Target, ATP synthase subunit E from Bacteroidales: MDAKIRELTDKIFNEGVEKGKLEADRLVADAQSKSDEMLNQAKAEAERIIRDAEKRSDELKKNVEAELKLYAAQTLDALKASVANSITDKIAQGNVKAAAEDPNFMREVIRKIVENWTPGNDVVIETADAKGLEEYFASNAKDLLNKGVTINEVAGTATNFVLKPADGSYKIQFGEEELKSFFQSFLRPRLVEMLF

Starting design, a 78-residue minibinder: GPYYDPENLEFLEEFFSMRFFVKDDDGNEYILEASVYQSIETGKLAVRLESDGEIADDTKADVMDVAAQSAKILLAQL

This is the structural model for those sequences.
């Protein structure tokens, strides 16, 4: 009788202990699994944050470098334009001054224009020093005087010339301002190419 | 070289301009501006005329020829 009671008591105890151990093992395993999941997710999130930060840093660096290059190029272009304008103005003034010191400079320009005069009407030239121009043509372009070129004396400076057809339908003025404007328009792009 | 009055300035570079003082039938003067361009692609010259007044066809042809020839001559002086 006592041996059977003891046997049943031991059986109930052992089953209770085993069930308790199985539940404890399950709870520990579940807790460990969730802990591992949380750690893996945290690690993955941290790695994603670092990768995203590195990507954004690289993109920012590239964008800043591109903006700096564009700004530097724009600043350099503005400086080149300012230098070209300053040099063009000085060269144009120098060429106008050289024409004023050599009365034959403008006479040679006028000679070449008149020699290549393509309109059907004969050319009339008006200048303050008509005799000087006539002598220049006689020495350097005798054929022009035979082609019906007319040179009239008018008030003004010897370096100013008016060219027009015989019918007077239009006229062209060549003077210091026109010559300076020509050299400025001609020289600026060529100076940019030469300097830069 | 051929001269023409382009409809637009795309692919053209201006390198010379010249002003003409033109008389109308009433004797009034107005300014006609001839701008000489060179084609970037072909190197051919083009002349554009700008004016507030009417331009006779003969005067237009003369002005275009004179502007183009004057541009060539002035370049040769440099």
């Amino acid at each position: 009788m006592d041996a059977k009671i003891r046997e049943l008591t031991d059986k109930i105890f052992n089953e209770g202990v085993e069930k308790g151990k199985l539940e404890a093992d399950r709870l520990v395993a579940d807790a460990q699994s969730k802990s591992d999941e949380m750690l893996n997710q945290a690690k993955a999130e941290a790695e994603r944050i670092i990768r995203d930060a590195e990507k954004r840093s690289d993109e920012l660096k590239k964008n800043v470098e591109a903006e700096l290059k564009l700004y530097a190029a724009q600043t350099l272009d503005a400086l080149k334009a300012s230098v070209a304008n300053s040099i063009t103005d000085k060269i144009a003034q120098g060429n106008v001054k050289a024409a004023a010191e050599d009365p034959n400079f403008m006479r040679e320009v006028i000679r070449k224009i008149v020699e290549n005069w393509t309109p059907g009407n004969d050319v009339v030239i008006e200048t303050a020093d008509a005799k000087g121009l006539e002598e220049y043509f006689a020495s350097n372009a005798k054929d022009l005087l035979n082609k019906g070129v007319t040179i009239n004396e008018v008030a003004g400076t010897a370096t100013n010339f008016v060219l027009k057809p015989a019918d007077g339908s239009y006229k062209i003025q060549f003077g210091e301002e026109e010559l300076k404007s020509f050299f400025q328009s001609f020289l600026r792009p060529r100076l940019v190419e030469m300097l830069f | 070289g051929p001269y023409y009055d382009p409809e637009n300035l795309e692919f053209l570079e201006e390198f010379f301009s010249m002003r003409f003082f033109v008389k109308d039938d009433d004797g009034n003067e107005y300014i006609l501006e001839a701008s000489v361009y060179q084609s970037i692609e072909t190197g051919k010259l083009a002349v554009r005329l700008e004016s507030d007044g009417e331009i006779a066809d003969d005067t237009k042809a003369d002005v275009m020829d004179v502007a183009a020839q004057s541009a060539k001559i002035l370049l040769a002086q440099l």

The target site comprised a strand (Tyr170 to Phe174), helical segments spanning Phe105 to Asn116 and Glu178 to Arg190, and loop residues including Trp117 to Pro119. The binder met it with its first strand and its helix. Below, residues numbered up to 78 belong to the binder and those above 100 to the target. All structures and binding effects were predicted by computation, and none was measured. Each mutant was made from, and compared with, the best design at that point, called the parent.

Gln77→Ala shortened a helix residue that grazed the target's Phe105, Val109 and Lys112. The mutant ranked about level with the parent and was not kept. Ala77 made no steady contact, while a hydrogen bond appeared between the binder's Asp65 and the target's Thr118. The glutamine seemed to contribute little in this parent.

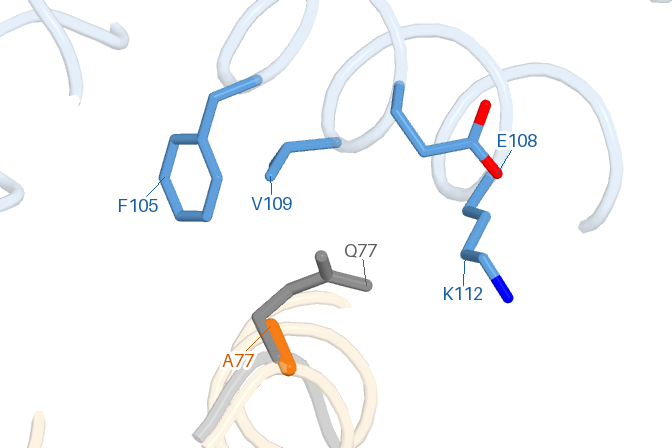
Gln77→Ala near Phe105, Glu108, Val109 and Lys112, with the old side chain gray, the new one orange and target residues blue. Dashes in these pictures mark polar contacts in a single prediction; only those that persist from model to model count as bonds in the text.

Lys23→Phe and Ile73→Leu were made together. Lys23, on the strand, shared a backbone hydrogen bond with the target's Ser169, and Ile73, on the helix, rested against Lys112 and Ile113. Computed binding went down, and the parent stayed. The mutant could not be placed reliably on the target, and this pair alone could not show which mutation was responsible.

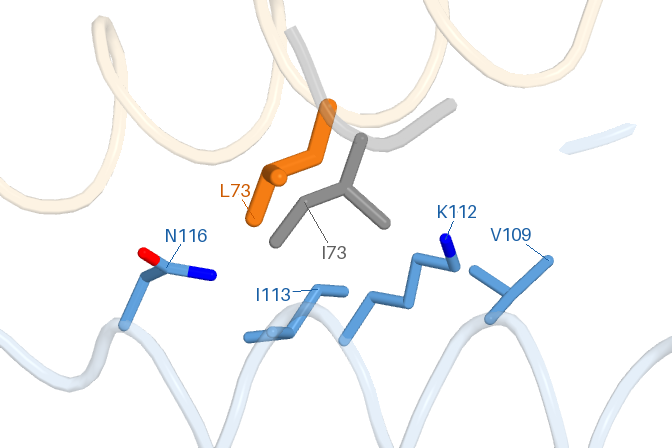
Ile73→Leu with target residues Val109, Lys112, Ile113 and Asn116.

Phe21→Tyr added a hydroxyl to a strand residue that lay against the target's Lys171 and paired with its backbone. The ranking was essentially unchanged, so Phe21 was retained. Tyr21 preserved both interactions and also reached Gln173, suggesting that either aromatic ring could cover this part of the target strand.

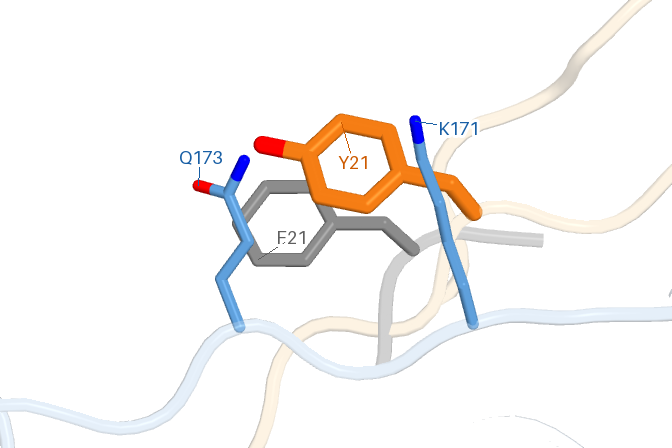
Phe21→Tyr with target residues Lys171 and Gln173.

Gln69→Phe replaced a helix residue in light contact with the target's Asn116. Computed binding held steady, and the mutation was not carried forward. The ring packed against Asn116, but a polar amide probably offered little reward for added hydrophobic surface.

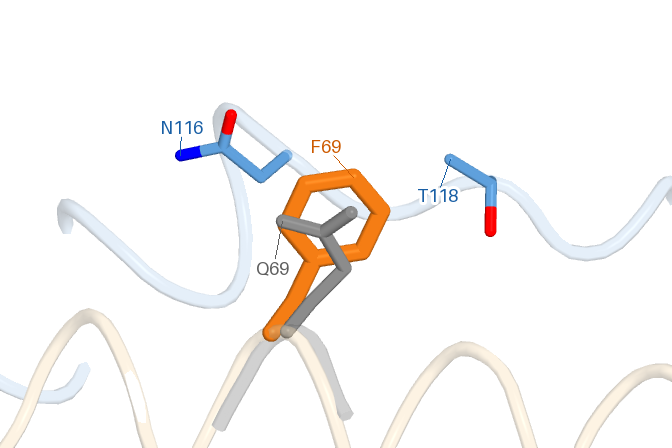
Gln69→Phe with target residues Asn116 and Thr118.

Arg19→Met was combined with Asp62→Arg. On the strand, Arg19 brushed the target's Lys171, Ile172 and Glu178; on the helix, Asp62 sat against Pro119 and Tyr170. This mutant ranked far lower and was dropped. No dependable binding geometry emerged. A long, positive side chain may have fitted poorly where a short, acidic one had been, although the loss of Arg19 could also have mattered.

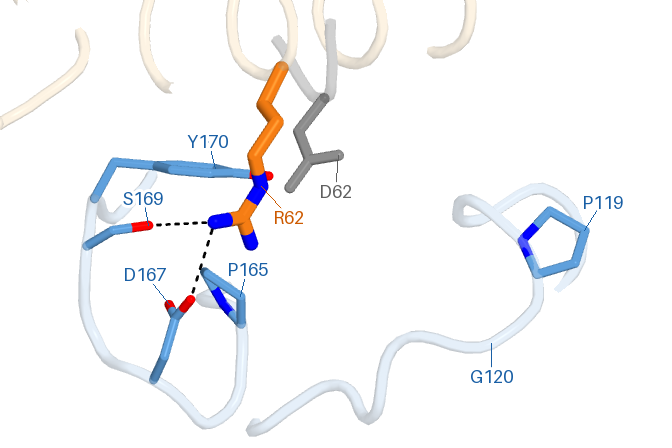
Asp62→Arg with target residues including Pro119, Asp167, Ser169 and Tyr170.

Ile73→Leu, made alone, changed the shape of the side chain lying against the target's Lys112 and Ile113. It ranked lower than the parent, which was retained. Its position on the target was uncertain. Since the two residues are equal in size, moving the branch outward may have put bulk where the target helix left little room. This mutation could by itself account for the earlier decline with Lys23→Phe.

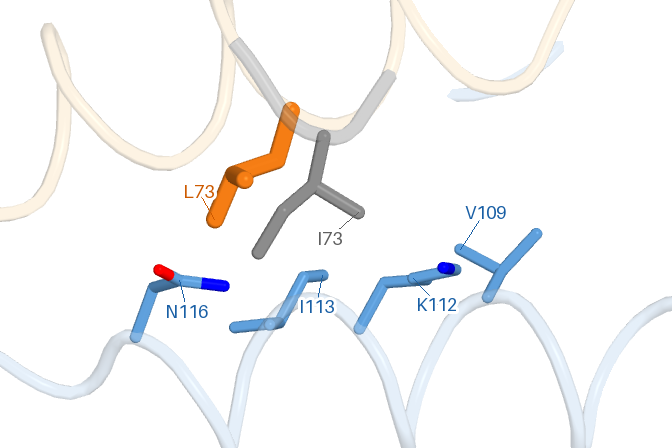
Ile73→Leu beside the target's Val109, Lys112, Ile113 and Asn116.

Phe21→Gln and Asp62→Val altered the strand contact with the target's Lys171 and the helix contact with Pro119 and Tyr170. Computed binding fell sharply, and neither was kept. There was no trustworthy complex to inspect. Losing the aromatic cover over Lys171, the carboxylate near Tyr170, or both could explain the fall.

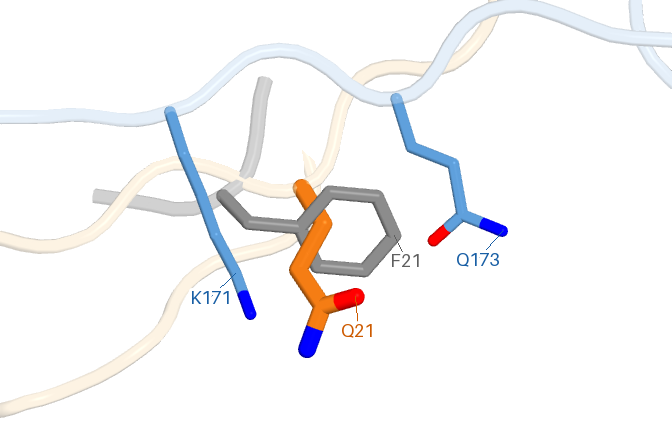
Phe21→Gln with target residues Lys171 and Gln173.

Asp62→Phe was paired with Ile73→Leu, changing the helix where it met the target's Pro119 and Tyr170 and, farther along, Lys112 and Ile113. The mutant ranked far below the parent and was set aside. It had no well-defined placement. The drop exceeded that of Ile73→Leu alone, implying an added cost from putting a bulky ring in place of Asp62.

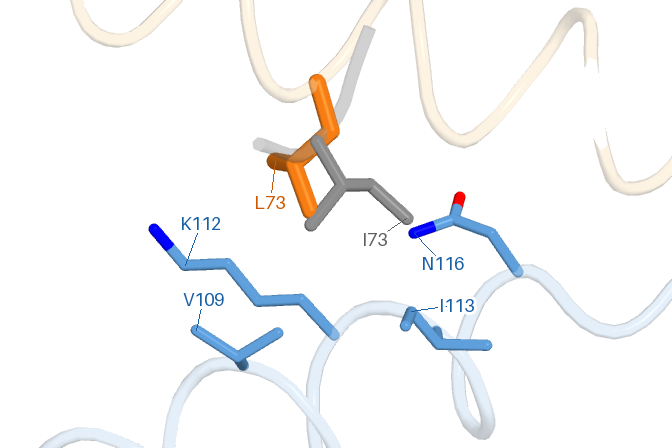
Ile73→Leu, overlaid on the parent's pose, with target residues Val109, Lys112, Ile113 and Asn116.

Arg19→Trp and Asp65→Pro replaced two peripheral residues, the first skimming the target's Lys171, Ile172 and Glu178 and the second Thr118. Computed binding went down steeply, leaving the parent in place. New contacts could not be assigned reliably. Proline lacks a backbone amide hydrogen and may have disrupted the binder's helix, but its effect was not separated from that of the tryptophan.

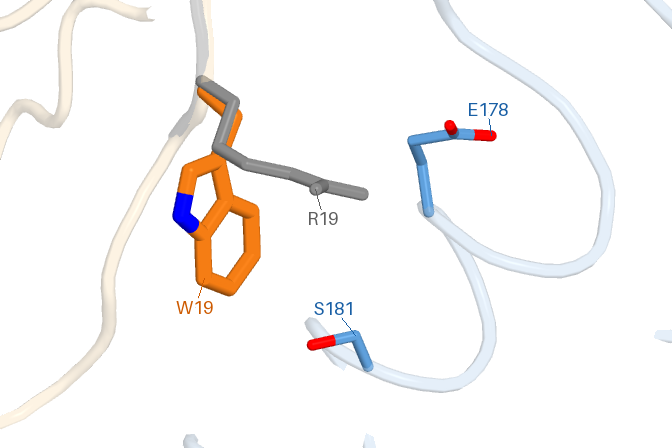
Arg19→Trp, overlaid on the parent's pose, with target residues Glu178 and Ser181.

Phe15→Ala and Phe16→Leu removed adjacent rings from the strand. Phe15 had only grazed the target's Ser185 and Phe186, whereas Phe16 had packed against Phe182. The mutant ranked higher and became the parent. Ala15 and Leu16 kept the same partners, so the contacts did not explain the gain, although leucine appeared sufficient to cover Phe182.

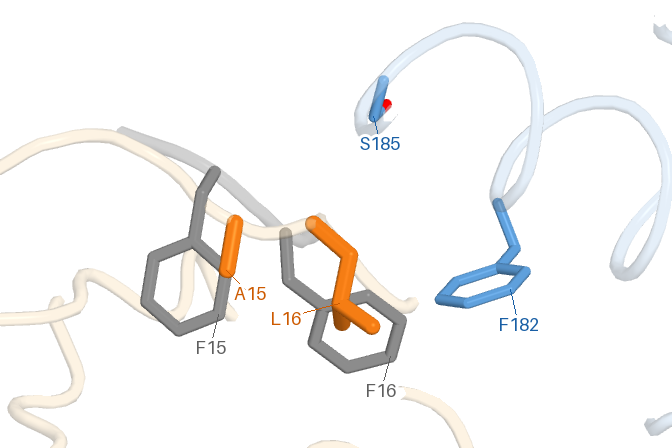
Phe16→Leu and Phe15→Ala with target residues Phe182 and Ser185.

Ile73→Trp and Leu74→Tyr enlarged neighboring helix residues, the first touching the target's Lys112 and Ile113 and the second Phe182. A large drop in computed binding followed, and both were discarded. The complex could not be modelled with confidence. One or both rings plausibly crowded the target and kept the helix from seating.

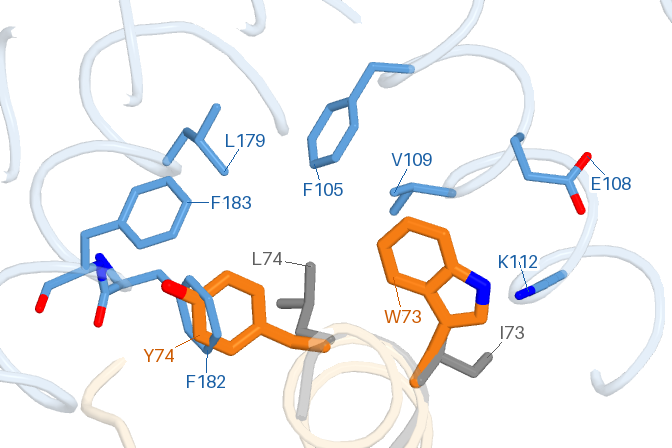
Ile73→Trp and Leu74→Tyr, overlaid on the parent's pose, with target residues including Phe105, Val109, Lys112 and Phe182.

Ile73→Ala cut the side chain facing the target's Lys112 and Ile113 to a methyl group. Computed binding went up, making this mutant the parent. Ala73 kept both partners and added Val109. Elsewhere, the binder's Met18 and Ser70 gained contact with Phe174, and Gln69 with Asn116, while Glu29 lost a salt bridge to Lys171 and Thr59 lost contact with Tyr170. The small residue probably let the helix settle closer, consistent with the lower ranks of the mutants carrying leucine or tryptophan here.

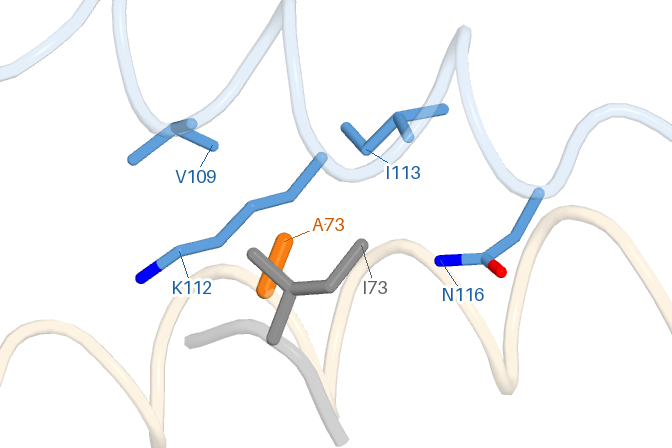
Ile73→Ala with target residues Val109, Lys112, Ile113 and Asn116.

Leu75→Glu put a charge at a helix position that lay against the target's Phe182 and Phe186. The mutant ranked lower and was not kept. Glu75 still touched Phe186 and formed a salt bridge with Arg190, but lost Phe182. The ion pair apparently did not repay the loss of nonpolar packing on this aromatic patch.

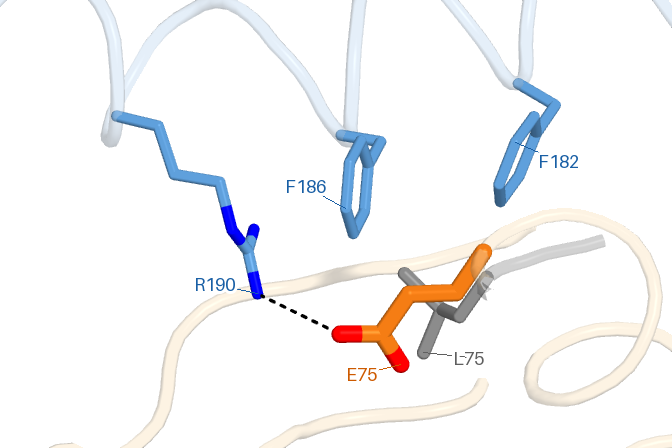
Leu75→Glu with target residues Phe182, Phe186 and Arg190.

Phe11→Gly, Phe20→Ala and Val66→Ile were introduced together. Phe11, in a loop, had no consistent target contact; Phe20, on the strand, lay against Tyr170 and Ile172; and Val66, on the helix, touched Trp117. The combination ranked higher and replaced the parent. Gly11 remained out of steady contact and Ala20 only brushed Lys171 and Ile172, but Ile66 reached Trp117, Pro119, Tyr170 and Ile172. The target's Tyr170 also regained Thr59 and formed a hydrogen bond with Asp62. The binder's Leu16 gained Glu178, while Met18 lost Ile172 and Ala73 lost Ile113. Isoleucine may have filled space vacated by the Phe20 ring, though no mutation was tested alone.

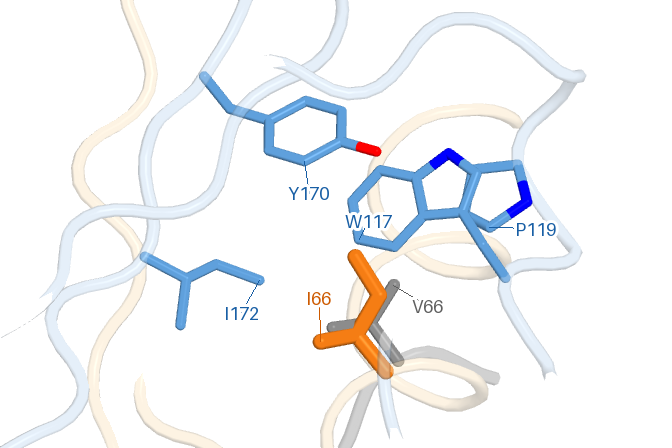
Val66→Ile with target residues Trp117, Pro119, Tyr170 and Ile172.

Glu14→Leu on the strand accompanied Leu75→Trp and Ala76→Asp on the helix. The original residues contacted the target's Ser185, Phe182 and Lys112, respectively. Computed binding scarcely moved, and the parent was retained. Leu14 made a backbone hydrogen bond to Ser185, while Trp75 and Asp76 kept their predecessors' partners. Tryptophan seemingly preserved the nonpolar contact with Phe182, although opposing effects could have cancelled.

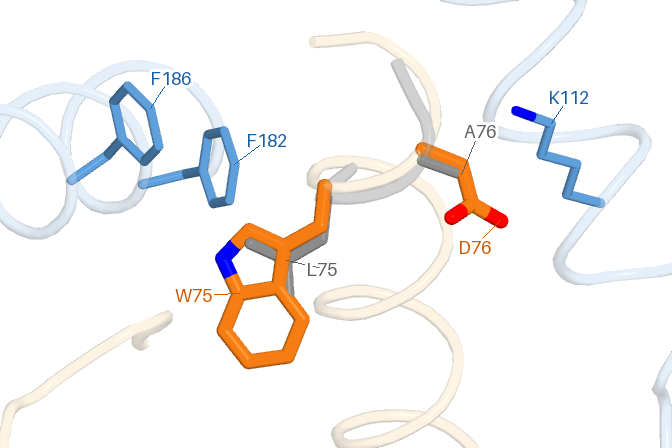
Leu75→Trp and Ala76→Asp with target residues Lys112, Phe182 and Phe186.

The best design overall carried Phe11→Gly, Phe15→Ala, Phe16→Leu, Phe20→Ala, Val66→Ile and Ile73→Ala. It ranked far higher than the start, and its interface was predicted with confidence.

Final design: GPYYDPENLEGLEEALSMRAFVKDDDGNEYILEASVYQSIETGKLAVRLESDGEIADDTKADVMDIAAQSAKALLAQL

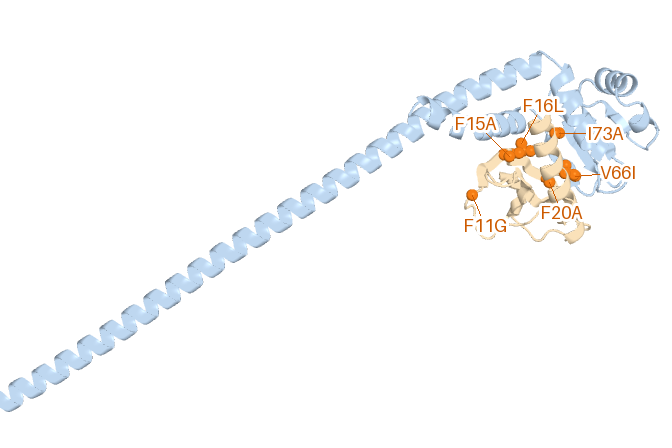
The final complex, with the target pale blue, the binder pale orange and side chains that differ from the start as orange spheres.

The predictions favored a binder whose strand paired with the target's Lys171 and Ser169 through the backbone at positions 21 and 23, with an aromatic ring at 21. Nonpolar side chains at binder positions 16, 18, 74, 75 and 78 covered the target's Phe174, Phe182 and Phe186. On the helix, the preferred arrangement was alanine at 73 against Val109 and Lys112, aspartate at 62 beside Tyr170, and isoleucine at 66 between Trp117 and Ile172, accompanied by alanine at strand position 20. The predictions disfavored leucine at 73 and glutamate at 75. On the less direct evidence of combined mutations, they also argued against replacing Asp62, placing large rings at 73 and 74, or putting proline in the helix.